Engineer: How does a nanobody grip a row of strands where small hydroxyl-bearing side chains mingle with hydrophobic and charged ones? The target is a polymer-forming cytoskeletal protein from Spirochaetota, possibly just one domain.

Target: MQALLMGPRRKPRDKPLLHATELSASTKLQGDLRADGSLLLKGNYAGTLASSSHVTIDREAVMESCTLTSLSLSVFGRFSGTIHAEGFVEILGKASVSALIDAPRVEIADTAHFEGQIRMPGVGD

Starting nanobody: QVQLQESGGGLVQAGGSLRLSCAASGSVTSRHMMGWYRQAPGKQREFVAISLGGLTNYAGSVKGRFTISRDNAKNTVYLQMNSLEPEDTAVYYCNVIKRISVYWGQGTQVTVSA

Analyst: It has to cover nonpolar surface without stranding polar groups away from water. The structures and binding changes here are computed, not observed. Numbering runs sequentially along each chain, with no antibody scheme. Every swap is in the binder and is judged against the parent, the best design so far.

Engineer: In CDR2, Asn57 only grazes the target's Gln117. Which way does N57T move predicted binding?

Analyst: Sharply downward. The variant has no reliable modelled pose. So faint a contact doesn't explain that, though threonine's branching next to the backbone may fit poorly here.

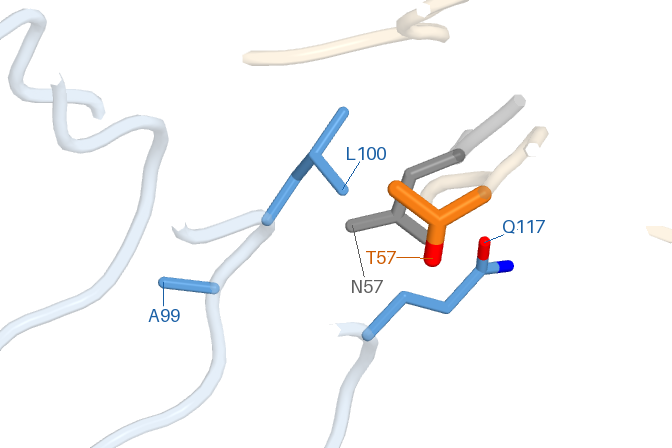
N57T near target Ala99, Leu100 and Gln117, with the old side chain gray, the new one orange and target residues blue. Here and below, any dashes link polar atoms that lie close in one sampled model; the discussion ignores those that don't recur across predictions.

Engineer: Met33 in CDR1 rests against target Thr82, Leu100 and Asp102. Is M33H predicted to be beneficial?

Analyst: No, it is highly detrimental, and the complex can't be placed with confidence. Flexible, nonpolar methionine probably molds to this patch as a rigid, polar ring cannot.

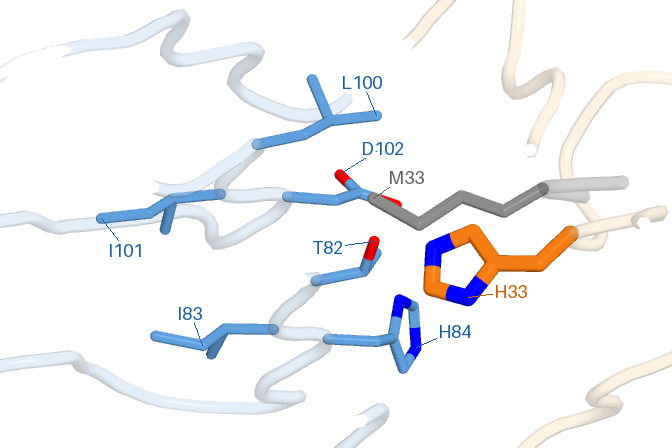
M33H among target Thr82, Ile83, His84, Leu100, Ile101 and Asp102.

Engineer: Ser30, also in CDR1, just brushes target Arg119. What's the verdict on S30V?

Analyst: Indifferent, with no real predicted change. Valine makes no lasting target contact, so this position seems peripheral.

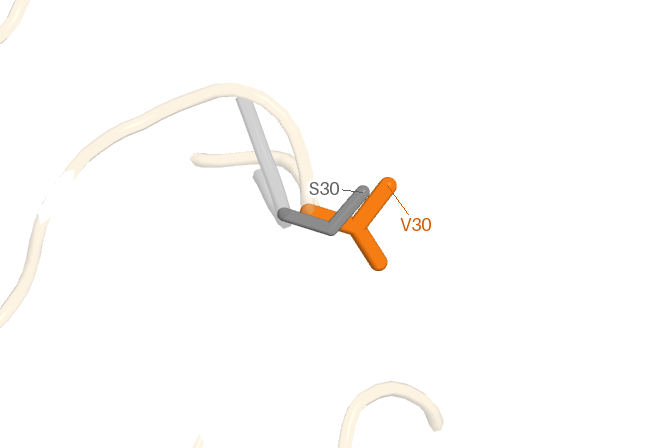
S30V, with no target residue close enough to draw.

Engineer: Val102 in CDR3 lies against target Thr48 and Thr67. Is V102F better, worse or the same?

Analyst: Far better in the prediction, and it becomes the parent. Phenylalanine keeps both contacts and adds target Ala50 and Thr69. Their small side chains likely form a shelf of methyl groups that a broad ring covers well. Elsewhere, binder Tyr37 meets target Thr48, binder Leu55 meets target Leu100, and binder Asn57 hydrogen-bonds to the backbone of target Gly81, while binder Ile97 leaves target Thr67.

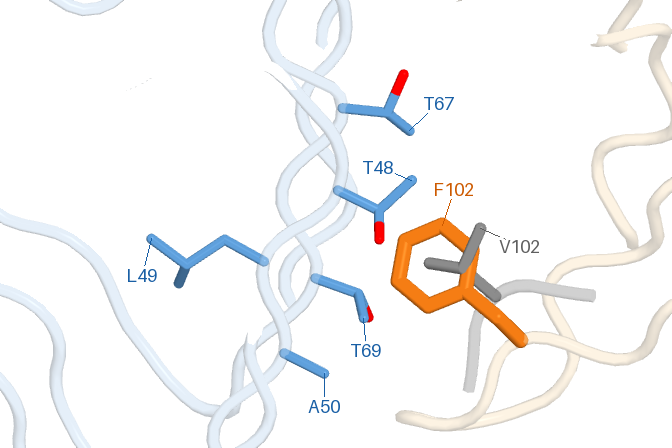
V102F beside target Thr48, Leu49, Ala50, Thr67 and Thr69.

Engineer: With Phe102 spanning those three threonines and the alanine, which direction does F102H take?

Analyst: Predicted binding deteriorates. Histidine retains only target Thr48. Target Thr69 loses its hydrogen bond to the backbone of binder Arg99, gaining one to binder Ile100 and a contact with binder Ile97. A ring alone seems insufficient when it is smaller and more polar.

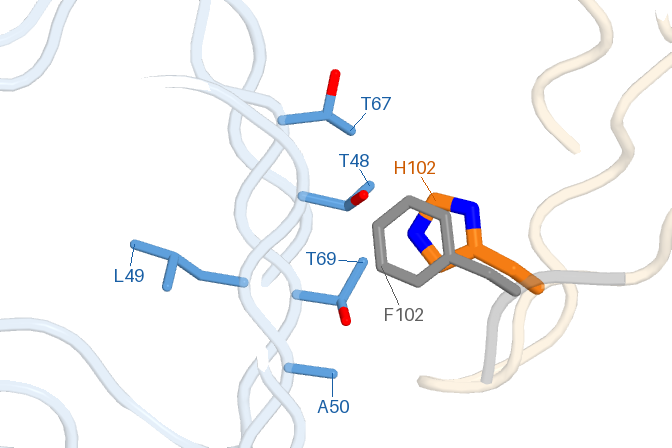
F102H beside target Thr48, Leu49, Ala50, Thr67 and Thr69.

Engineer: Arg31 in CDR1 skims target Asp102, Arg119 and the tail from Pro121 to Asp125. Does R31N help?

Analyst: No, it is predicted to be inconsequential. Asparagine removes a positive charge near target Arg119 and hydrogen-bonds to it, but an exposed bond may gain little over bonding to water.

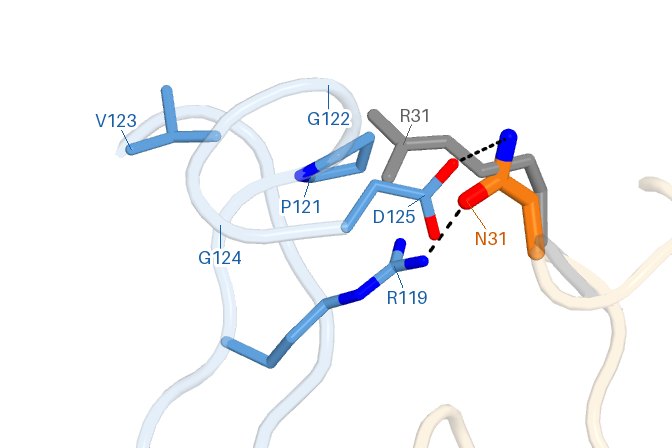
R31N near target Arg119 and the stretch from Pro121 to Asp125.

Engineer: Back to Phe102, on target Thr48, Ala50, Thr67 and Thr69. What's the verdict on F102E?

Analyst: Very unfavorable, with much weaker predicted binding and no trustworthy pose. Glutamate presumably gives up the ring's coverage and brings a charge to a neutral patch that can't offset it.

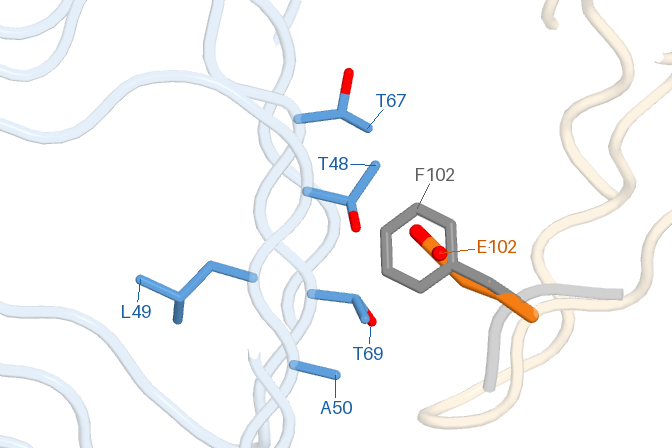
F102E laid onto the parent's pose, by target Thr48, Leu49, Ala50, Thr67 and Thr69.

Engineer: Leu55 in CDR2 contacts target Leu100 and Gln117. How does L55N compare with the parent?

Analyst: About the same, by prediction. Asparagine keeps both contacts and hydrogen-bonds to that glutamine. Binder Leu52 adds a backbone hydrogen bond to target Arg119, and binder Ile97 reaches target Thr69. The polar gains may merely balance the lost hydrophobicity.

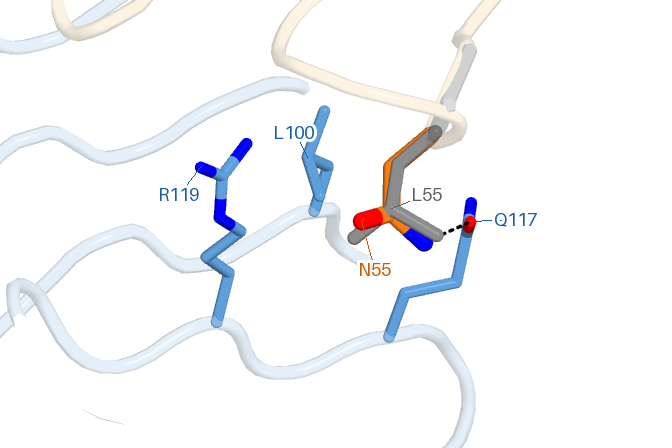
L55N near target Leu100, Gln117 and Arg119.

Engineer: Ile100 in CDR3 sits against target Ser52, Ser70 and Glu86, with a backbone hydrogen bond to target Arg34. Which way does I100F go?

Analyst: Predicted binding improves, so the parent is now V102F+I100F. The ring keeps the three packing partners and adds target Ser51 and Leu71, while binder Ile97 gains target Thr69. Wider coverage over short serines plausibly outweighs a lost backbone hydrogen bond between binder Arg99 and target His84.

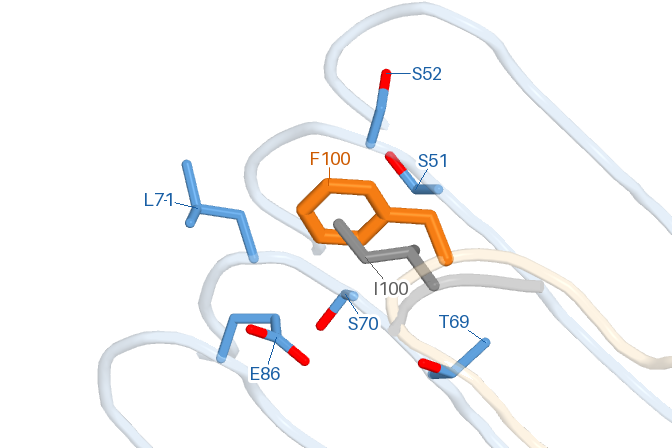
I100F among target Ser51, Ser52, Thr69, Ser70, Leu71 and Glu86.

Engineer: Next door, Arg99 leans on target Glu86 and hydrogen-bonds through its backbone to target Thr69. Is R99K beneficial?

Analyst: No, the predicted effect is negligible. Lysine loses the glutamate contact, and binder Arg31 slips off target Pro121. The backbone bond survives and may matter more than which basic side chain is attached.

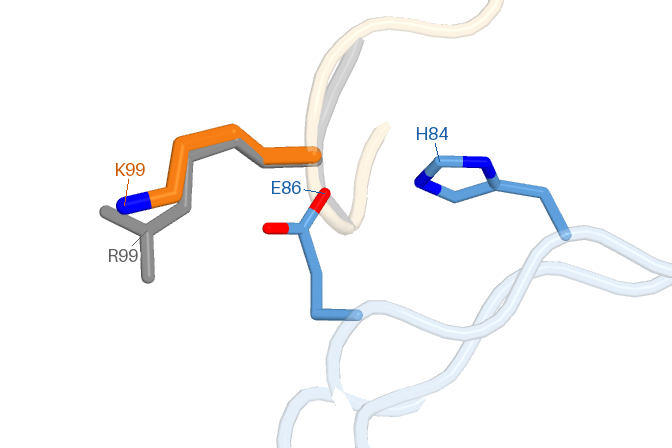
R99K near target His84 and Glu86.

Engineer: In this parent, Asn57 hydrogen-bonds to target Thr82 and the Gly81 backbone, and touches target Leu100. What's the verdict on N57I?

Analyst: Strongly unfavorable in the model. Isoleucine hardly reaches those three, and binder Arg31 loses target Pro121. Its side chain can't hydrogen-bond, but threonine's can and also fared badly, so the position probably needs asparagine's particular shape and amide. Both replacements branch next to the backbone, which may contribute.

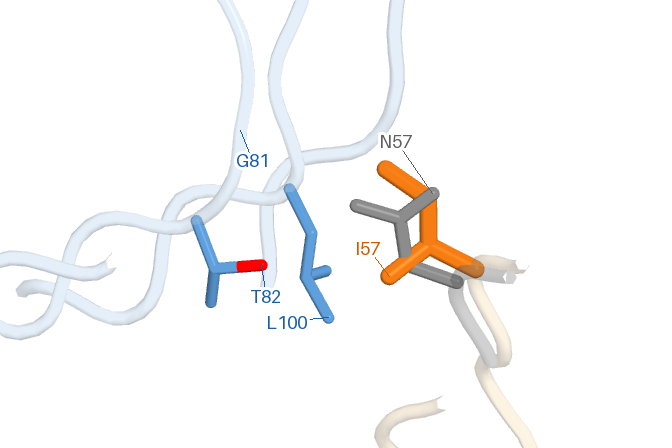
N57I beside target Gly81, Thr82 and Leu100.

Engineer: Ser101 in CDR3 makes glancing contact with target Arg34 and Thr69. Is S101N better, worse or the same?

Analyst: The same, as computed. Asparagine hydrogen-bonds to target Arg34, while binder Arg31 loses target Pro121. Again, a neutral bond to a probably well-hydrated arginine seems to bring little.

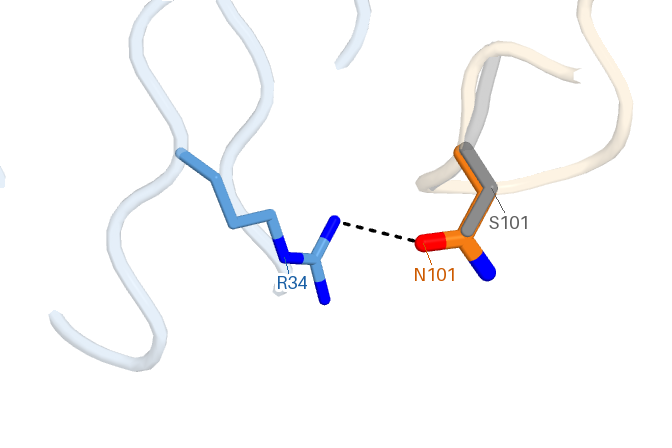
S101N beside target Arg34.

Engineer: Ile50 in CDR2 presses on target Thr82. Does I50V shift predicted binding either way?

Analyst: There is no directional change. The shorter valine only skims target Thr82 and Leu100, and binder Asn57 loses its hydrogen bond to that threonine. This suggests that Asn57's value doesn't rest on that bond alone.

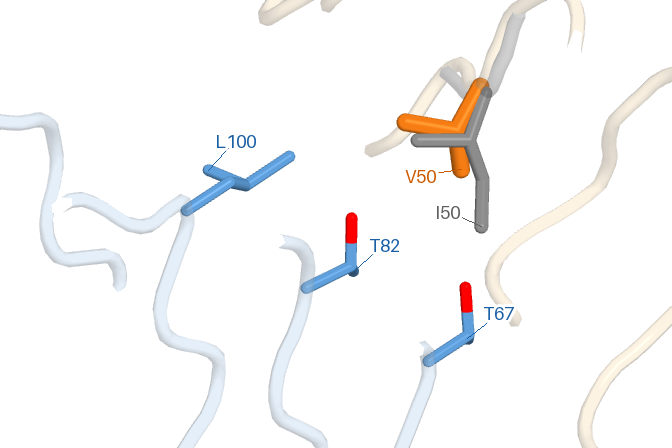
I50V near target Thr67, Thr82 and Leu100.

Engineer: Phe100 covers target Ser51, Ser52, Ser70, Leu71 and Glu86. Is F100Y an advantage?

Analyst: No, it is neutral in the prediction. Tyrosine covers the same residues and shows a backbone hydrogen bond to target Arg34. The ring appears to do the work, with the hydroxyl simply tolerated.

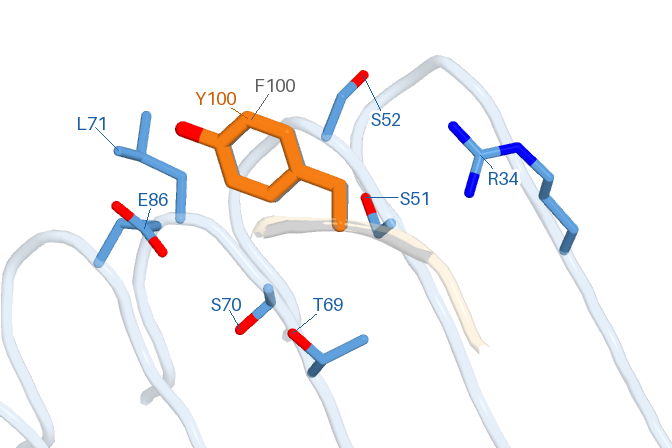
F100Y among target Arg34, Ser51, Ser52, Thr69, Ser70, Leu71 and Glu86.

Engineer: Ile97 in CDR3 nestles against target Thr69 and His84. What's the verdict on I97V?

Analyst: Indifferent, with predicted binding about level. Valine keeps only the threonine. Binder Met33 takes up target His84 and leaves target Leu100, and binder Arg99 leaves target Glu86. That repacking may compensate for the missing carbon.

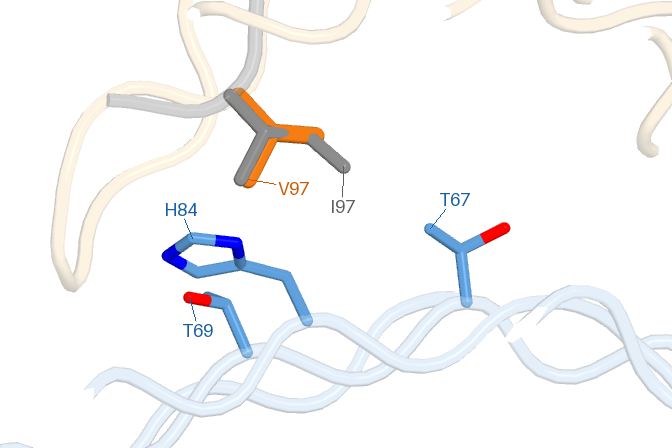
I97V near target Thr67, Thr69 and His84.

Engineer: Gly53 in CDR2 is only just within reach of target Arg119. How does G53D compare?

Analyst: It is predicted to be better and joins the parent. Aspartate forms a salt bridge with that arginine. Pairing opposite charges likely offers more than the neutral hydrogen bond from R31N, and glycine had no side-chain contact to lose.

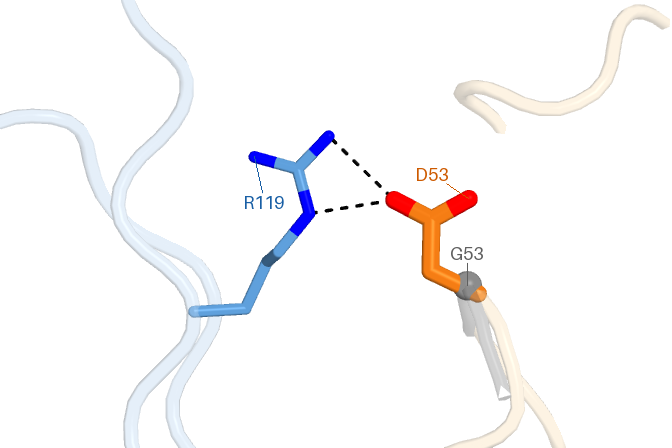
G53D beside target Arg119.

Engineer: Thr56 in CDR2 hydrogen-bonds through its backbone to target Gln117. Which direction does T56I take?

Analyst: Neither, according to the prediction. Isoleucine keeps the bond, which presumably depends little on the side chain.

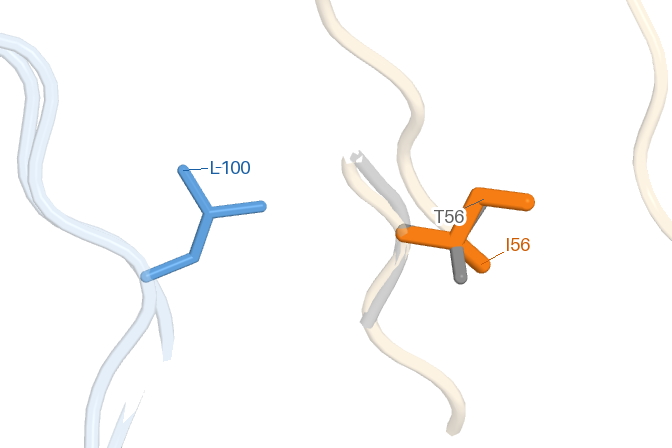
T56I near target Leu100.

Engineer: Which design is best overall?

Analyst: V102F+I100F+G53D, with a confidently modelled interface and far better predicted binding than the start.

Its sequence: QVQLQESGGGLVQAGGSLRLSCAASGSVTSRHMMGWYRQAPGKQREFVAISLDGLTNYAGSVKGRFTISRDNAKNTVYLQMNSLEPEDTAVYYCNVIKRFSFYWGQGTQVTVSA

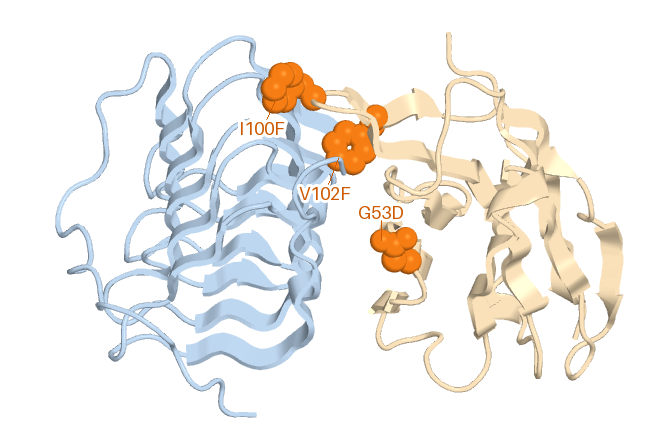
The whole final complex, with the target pale blue, the binder pale orange and side chains that differ from the start as orange spheres.

Engineer: So what does this target want from a binder?

Analyst: The predictions favor two aromatic rings in CDR3. Phenylalanine at binder position 102 covers the target's threonine-and-alanine shelf, and phenylalanine or tyrosine at 100 covers the serines beside target Leu71. They also favor aspartate at binder position 53 facing target Arg119, and keeping binder Met33 and Asn57 around target Thr82 and Leu100. Binder Thr56 and Arg99 supply backbone hydrogen bonds and tolerate the replacements tried.

They disfavor histidine or glutamate at binder position 102, histidine at 33, and threonine or isoleucine at 57. Extra neutral hydrogen bonds from 31, 55 or 101 bring no predicted gain, and trimming 50 or 97 to valine costs little. The modelled gains come from covering small side chains with broad rings and giving the target's Arg119 an opposite charge.